The target is an ArpU family phage transcriptional regulator from Lentilactobacillus hilgardii: MSTETINHQINQGATIKKAKQFLKEYDSWHLTTLRLRQASQIRVLSPVEEKQLAKASFECQVRQKTLDVMRETDDVSSLLADLLRWRYLCHWTVPKICQQLADKYQLGYLSERTYMRYQNHAILNFAILCPIDLLIQKN

The starting design is a minibinder of 69 residues: QKLSDLEELRYRILARIMVVQVRENGKKKSKEETIKILAEEFREIAKEYGVHISKREARKIIKEVWEEE

Modelled complex:
């Protein structure tokens, strides 16, 4: 099924909302990996803890690897992937991201209005590519 | 029939995650044994997300990703 076909079948606003929350959850999963990896350096993890670490690690990696594939696709997707990584994984401010995108992609000036449009586009493309089902269907 | 290009990209994202996790953990098993184990885990994770992959195809994907990573 093509990207264009999917765009016609989904509720884009709802999909962006769900995918944005999914991206925001990176911090919680990342913190869990840090805590359990630190614990594993000084003791043996229980079977429950091993499963928790594997799950948290997967949640971090699915976000990172989806962004990696976006970056490898073409120049537009690479810009969109950088935007998402800097915003949701690195927690850069919007002004800092705008400056860095303008510099890296030779855009001159990137307004915050244009940034928001790019962010929504990036989140939607992420949701479409992500192997976890983030798509909200139209009726 | 053919898998869509999008489905293939999604499968390969899953495979990349699993290969990276195993290689970062530094487990001491043979490459072939590791690929076999990963392929089965890959099939289980994919099934949880509604993706059904044959045992043969799973091993092929894991092997290809292993060489890329």

The site has two neighbouring parts. One is a target helix bearing Phe58, Gln61, Val62, Lys65, Thr66 and Val69, and the other is a largely nonpolar stretch from Ile128 to Pro131, where a helix gives way to a loop. The binder lays its first helix across both, using Leu6, Leu9, Arg10, Ile13, Leu14, Arg16 and Ile17, while its second helix contributes Ile45 and Tyr49.

All structures and outcomes here are computed predictions rather than measurements, and real binding may differ. Each candidate makes one or more replacements in the incumbent, the best binder so far.

## Candidate 1

What is the effect on affinity of changing Ile17 to Met and Tyr49 to Asn? Predicted affinity decreases. In the incumbent, Ile17 lies against the target's Phe58, Gln61, Val62 and Lys65, and Tyr49 meets the target's Phe58 and Ile132. The candidate cannot be placed reliably on the target. Disturbed packing around that phenylalanine is a possible cause, though neither replacement can be blamed alone.

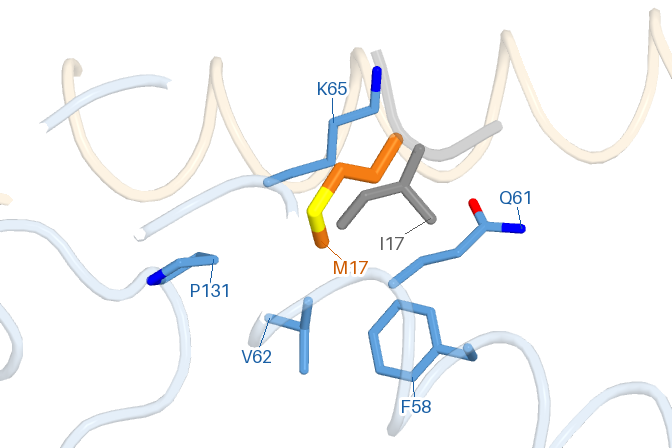
Ile17 to Met, with the old side chain in gray, the new one in orange, and target residues including Phe58, Gln61 and Val62 in blue. The close-ups each come from a single predicted structure, whose polar contacts are dashed; the text follows the consensus of the predictions, so the two can differ.

## Candidate 2

Imagine a binder that differs from the incumbent only by Ile45 to Phe: how would its affinity compare? It is expected to be roughly unchanged. Ile45 reaches from the second helix to the target's Phe58, whereas the new ring finds no lasting partner. The lost contact apparently matters little, and the starting design stays.

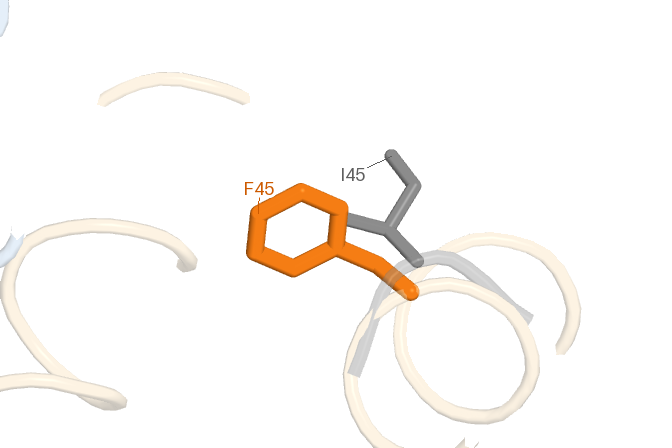
Ile45 to Phe, with the old binder laid onto the new pose.

## Candidate 3

How do Ile13 to Val and Ile17 to Trp look for binding? Poor, as modelled binding deteriorates. Ile13 bridges the two parts of the site, touching the target's Lys65, Thr66, Val69, Leu129 and Pro131. Valine shortens that bridge, while tryptophan puts a bulky ring one helical turn away. Either could spoil the fit, and there is no dependable model of the complex to distinguish them.

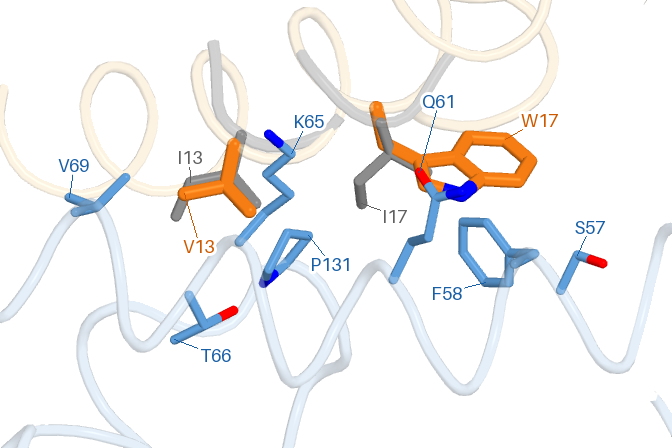
Ile13 to Val and Ile17 to Trp, near target Phe58, Gln61, Lys65 and Val69.

## Candidate 4

What does Ile13 to Gln do to affinity? Computed affinity falls, and the binder's position becomes uncertain. Glutamine brings a polar amide to the spot where isoleucine meets the target's Val69, Leu129 and Pro131. Burying an amide without hydrogen-bond partners is costly, which may account for the loss.

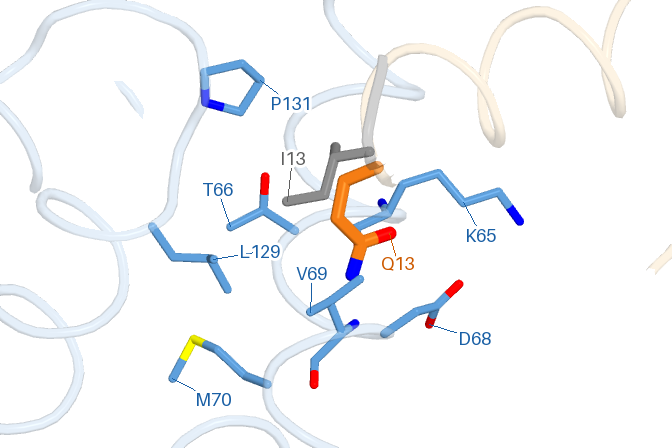
Ile13 to Gln, laid onto the earlier pose among target Lys65, Thr66, Val69, Leu129 and Pro131.

## Candidate 5

Suppose the binder takes Leu6 to Met, Leu9 to Arg, Arg10 to Glu and Gln21 to Arg: how would it compare? Its predicted affinity is lower than the incumbent's. Both leucines rest on the target's Leu129, Arg10 hydrogen-bonds to the backbone of target Ile128, and Gln21 only grazes the target helix. No clear binding mode emerges afterwards. A charge at position 9 may suit the nonpolar patch badly, and glutamate cannot donate arginine's hydrogen bond, but these effects are not separated.

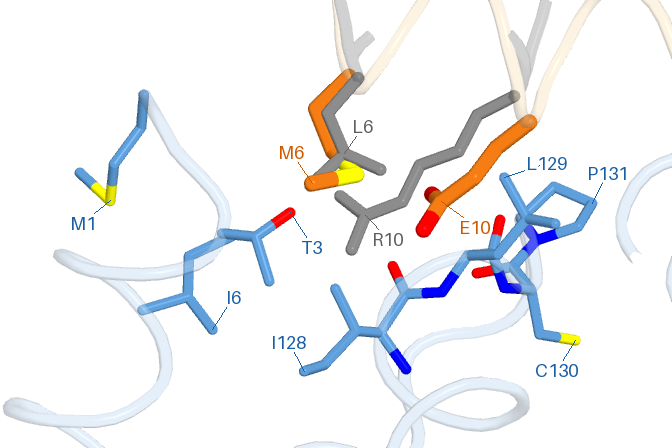
Arg10 to Glu and Leu6 to Met, laid onto the earlier pose by target Ile128, Leu129 and Pro131.

## Candidate 6

How does binding fare with Leu6 to Gln and Leu9 to Ile? It is predicted to weaken. Between them, the leucines cover the target's Ile128 and Leu129. Glutamine adds polarity there, and isoleucine moves a branch closer to the backbone. The hydrophobic cover may suffer, although the new arrangement is too uncertain to show it.

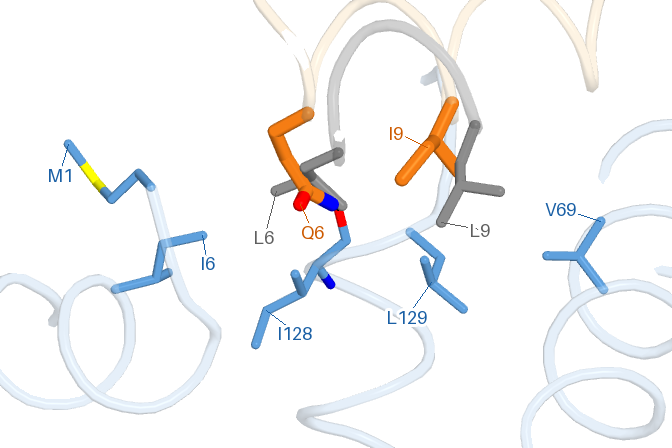
Leu6 to Gln and Leu9 to Ile, beside target Val69, Ile128 and Leu129.

## Candidate 7

How is affinity affected by Arg10 to Val, Ile17 to Leu, Glu24 to Gln and Ile45 to Gln? It decreases in the model, which settles on no trustworthy placement. Valine cannot reproduce Arg10's hydrogen bond to the target backbone, and the replacements at 17 and 45 both alter neighbours of target Phe58. Glu24 only brushes target Gln61 to begin with. Any of these changes could contribute.

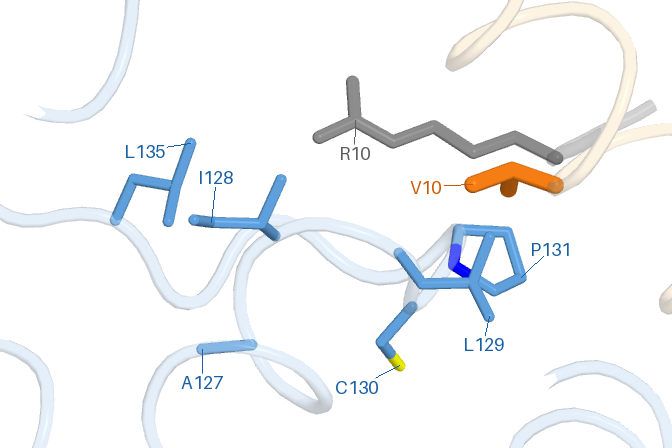
Arg10 to Val, laid onto the earlier pose near target Ile128, Leu129, Cys130 and Pro131.

## Candidate 8

Picture the incumbent with only Leu6 to Met: where would its affinity stand? Lower, according to the prediction. Leu6 sits against the target's Ile128 and Leu129, and with methionine the binder has no well-defined seat. Both side chains are hydrophobic, so the position may prefer a compact, branched shape to a flexible chain.

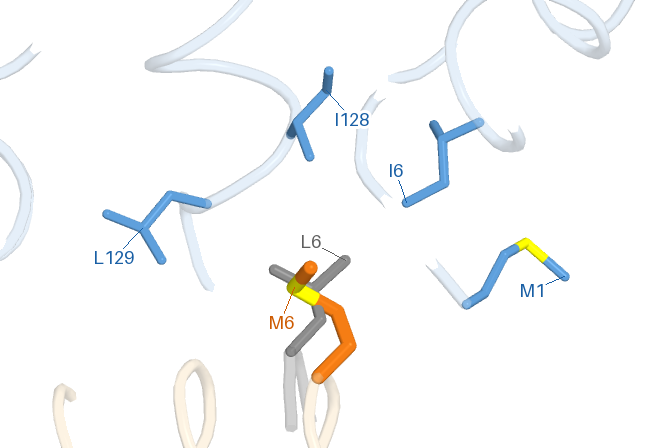
Leu6 to Met, with target Met1, Ile6, Ile128 and Leu129.

## Candidate 9

How does Ile17 to Ala look for binding? Very promising: predicted binding improves greatly. Alanine keeps the contacts with the target's Phe58, Gln61 and Val62 and gives up Lys65. One turn along, the binder's Gln21 now settles against target Ala54, Ser57 and Phe58, which it previously only skimmed. The smaller side chain probably lets the helices sit closer, consistent with the setbacks of candidates carrying Met, Trp or Leu here. This candidate becomes the incumbent.

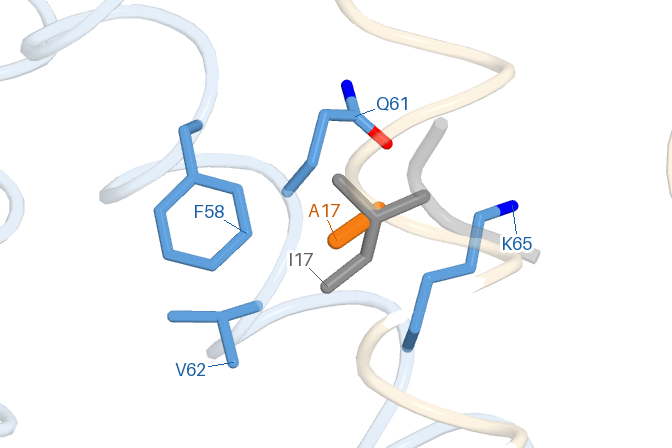
Ile17 to Ala, facing target Phe58, Gln61, Val62 and Lys65.

## Candidate 10

What happens to affinity with Arg10 to His and Tyr49 to Lys? Computed affinity drops sharply. Arg10 bonds to the backbone of target Ile128 and lies along target Pro131, which Tyr49 now scarcely reaches. Histidine may be too short and rigid to stand in for arginine, but without a reliable structure or a separate test, the lysine could share the blame.

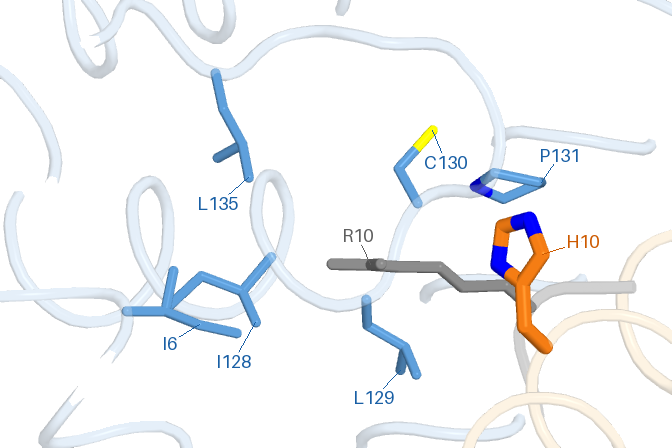
Arg10 to His, laid onto the earlier pose beside target Ile128, Cys130 and Pro131.

## Candidate 11

How would a version with Gln1 to Arg, Arg10 to Gln, Ile13 to Val and Glu69 to Ser compare with the incumbent? Its expected affinity is far lower. Gln1 hardly meets the target, but the other replacements remove the arginine that bonds to target Ile128, trim the central Ile13, and take away Glu69's salt bridge to target Lys65. These losses may add up, though the resulting contacts cannot be determined.

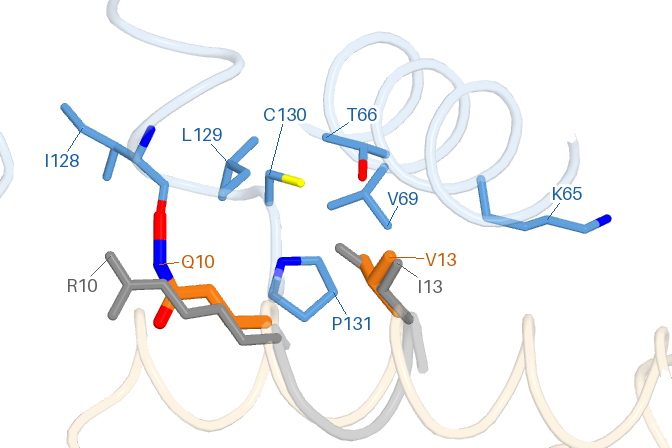
Ile13 to Val and Arg10 to Gln, among target Lys65, Val69, Ile128 and Pro131.

## Candidate 12

What is the outlook for Leu6 to Ile, Arg10 to Lys, Gln21 to Val and Tyr49 to Asn? Promising, since modelled binding improves. The binder's Ile6 keeps target Ile128 and trades Leu129 for Ser2. Lys10 gives up the backbone hydrogen bond but lays its long chain along target Leu129, Cys130 and Pro131. Val21 offers a compact nonpolar surface to target Ala54, Ser57 and Phe58, and also reaches Gln61.

Asn49 has no stable contact, and the binder's Val20 leaves target Lys65. Better packing may outweigh the losses, but the credit belongs to the set, and all four replacements pass into the new incumbent.

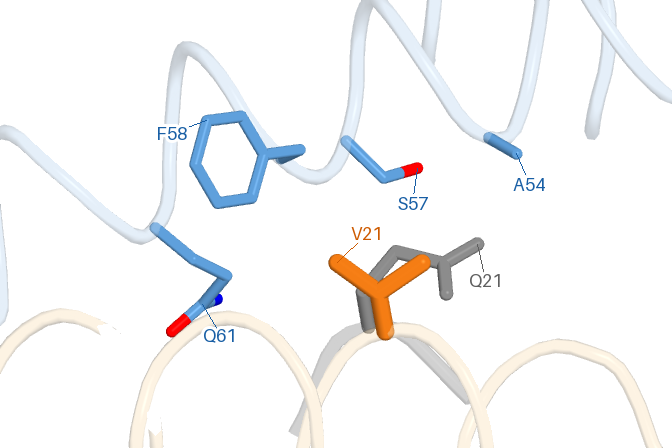
Gln21 to Val, against target Ala54, Ser57, Phe58 and Gln61.

## Candidate 13

What effect does Ile13 to Ala have on affinity? Predicted affinity decreases steeply, and no convincing complex forms in the model. Ile13 spans the target's Lys65, Thr66, Val69, Leu129 and Pro131. With the neighbouring binder residues as they are, a lone methyl group probably leaves that space poorly filled.

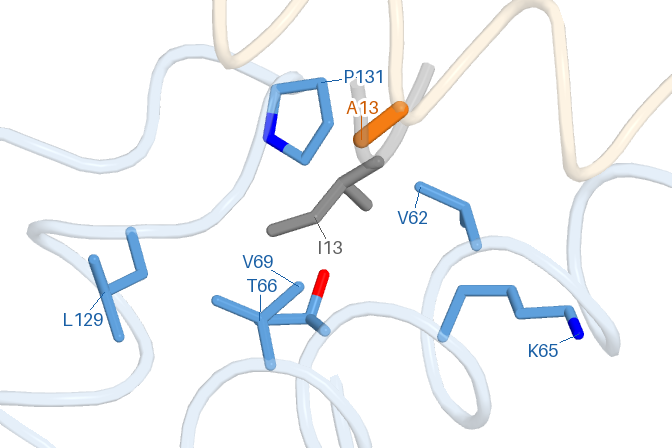
Ile13 to Ala, surrounded by target Lys65, Thr66, Val69, Leu129 and Pro131.

## Candidate 14

If the only difference were Val21 to Leu, how would affinity compare? It is computed to be much lower. Leucine still touches the target's Ser57 and Phe58 but loses Ala54 and Gln61, so the larger residue covers less of the site. Shape seems to matter: valine branches next to the backbone, while leucine branches farther out and may prop the helices apart.

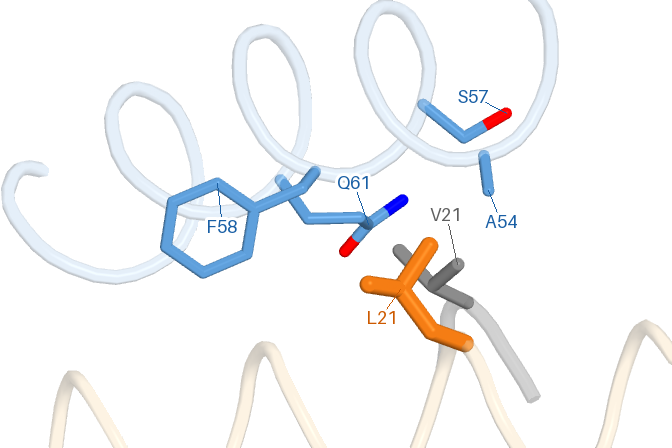
Val21 to Leu, beside target Ala54, Ser57, Phe58 and Gln61.

## Candidate 15

How do Arg16 to Met and Phe42 to Met look for binding? Very favorable, with a large predicted improvement. Met16 keeps the contact with target Lys65 but forfeits arginine's salt bridge to target Glu72. Removing a positive charge beside that lysine may help. Position 42, on the second helix, has no persistent target contact before or after, so any effect there is probably indirect.

Elsewhere, the binder's Glu24 gains a hydrogen bond to target Ser57, and its Asn49 gains one to the backbone of target Pro131. Its Met18 leaves target Phe58, and its Glu69 loses the salt bridge to target Lys65. Neither replacement is tested alone, and both join the incumbent.

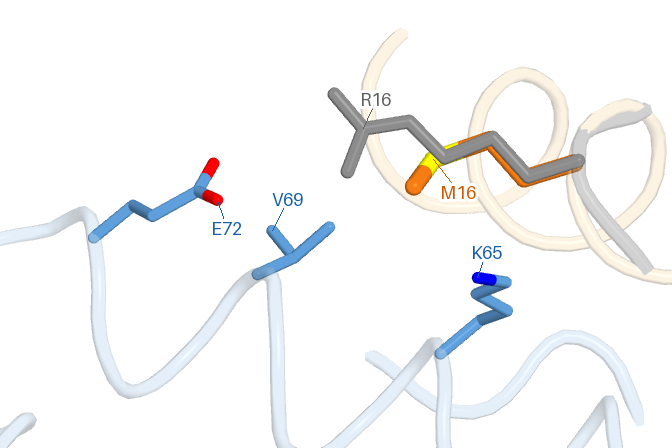
Arg16 to Met, near target Lys65, Val69 and Glu72.

## Candidate 16

What do Lys10 to Arg, Arg12 to Lys, Ile13 to Ala and Leu14 to Ala do to affinity? The prediction shows no discernible effect. Ala13 loses target Thr66 and Leu129, and Ala14 loses target Phe58. However, Arg10 adds a hydrogen bond to the backbone of target Ile128, and the binder's Ile6, Leu9 and Met18 pick up target Thr3, Val69 and Phe58 respectively. Binder Ile6 parts from the target's own Ile6, and position 12 stays out of the interface.

The new contacts may offset the lost ones, which would explain why Ala13 is tolerated here after being so costly alone in an earlier incumbent. None of these replacements is kept.

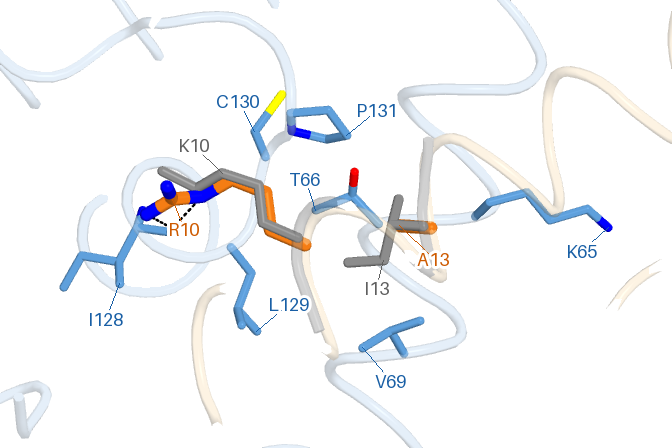
Ile13 to Ala and Lys10 to Arg, with target Lys65, Val69, Ile128 and Pro131.

## Candidate 17

Imagine Ile45 to Phe in the present incumbent: how would the two compare? Their modelled affinities are comparable. Isoleucine only grazes target Pro131, while the larger ring rests on both Pro131 and Ile132. In exchange, the binder's Lys10 loses its contact with that proline and Asn49 loses its hydrogen bond. The changes appear to cancel, and Ile45 stays.

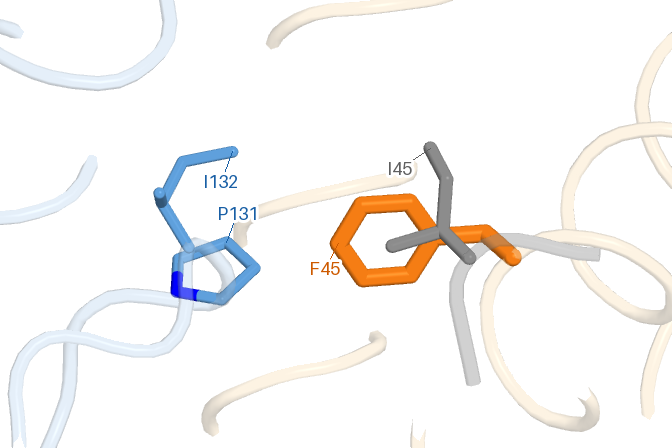
Ile45 to Phe, next to target Pro131 and Ile132.

## Candidate 18

What are the prospects for Leu9 to Trp, Lys10 to Asn, Ala17 to Gln and Val21 to Leu? Very poor: computed binding deteriorates greatly, leaving no credible placement. Tryptophan adds bulk by target Leu129, and asparagine shortens the side chain lying along target Pro131. Positions 17 and 21 both grow where they face target Phe58. Crowding there would agree with the earlier single replacements, though this candidate cannot isolate it.

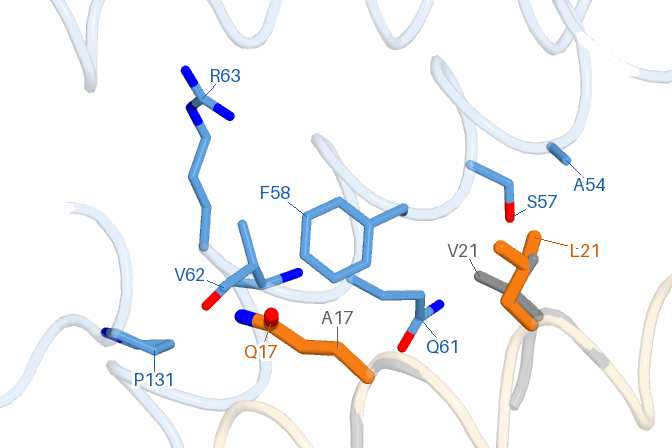
Ala17 to Gln and Val21 to Leu, laid onto the earlier pose against target Ala54, Ser57, Phe58 and Gln61.

## Candidate 19

How does Leu3 to Pro affect affinity? Affinity is predicted to decrease. Leu3, in the binder's opening loop, has no regular partner on the target, and proline just brushes target Met1 and Ser2. The binder's Met18 regains target Phe58, but its Ile6 loses target Ile6 and its Asn49 loses the bond to target Pro131. Proline's rigid backbone may shift the start of the helix, although the contacts give no clear explanation. Leu3 is retained.

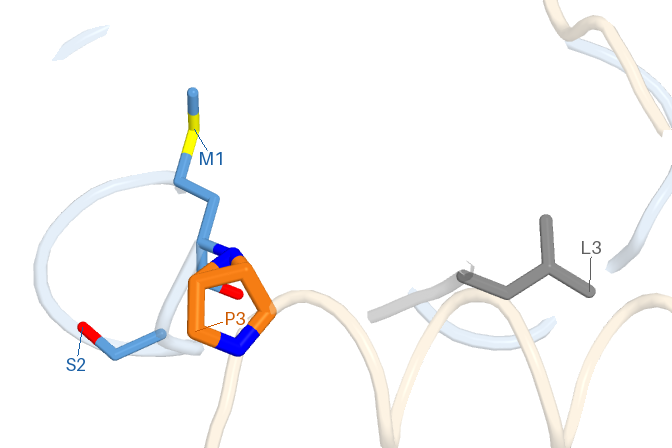
Leu3 to Pro near target Met1 and Ser2, with the old binder laid onto the new pose.

## The resulting design

The best design overall is candidate 15: QKLSDIEELKYRILAMAMVVVVRENGKKKSKEETIKILAEEMREIAKENGVHISKREARKIIKEVWEEE

It carries Leu6 to Ile, Arg10 to Lys, Arg16 to Met, Ile17 to Ala, Gln21 to Val, Phe42 to Met and Tyr49 to Asn. Its interface is modelled with confidence, and it is predicted to bind far better than the starting design.

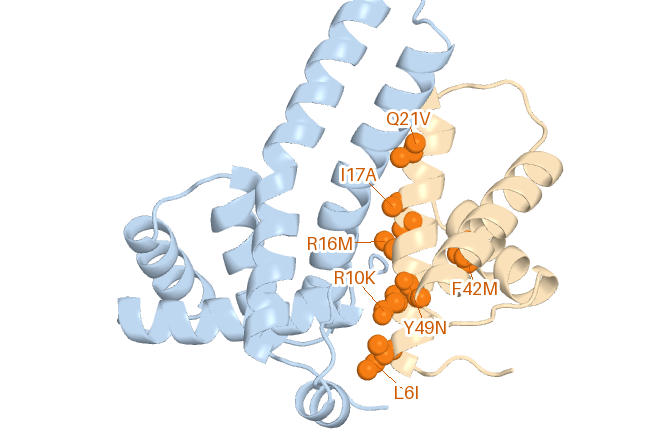
The whole final complex, with the target in pale blue, the binder in pale orange, and side chains that differ from the start as orange spheres.

The predictions favor a binder whose first helix presents a closely fitted, mostly nonpolar face. Near the target's Phe58, they prefer small side chains, with alanine at binder position 17 and valine at 21. Toward the target's Ile128 to Pro131, they favor branched hydrophobic residues at 6, 9 and 13, and a long lysine or arginine at 10. The binder's Leu14, Met16 and Val20 complete this face. Polar contacts line the rim, where binder Glu24 meets target Arg37 and Ser57, binder Lys27 pairs with target Glu50, and binder Asn49 bonds to the backbone of target Pro131.

The same predictions argue against bulk at binder position 17, leucine at 21, methionine at 6 and proline at 3. At 13, they disfavor polar glutamine, and they tolerate alanine only when other replacements accompany it.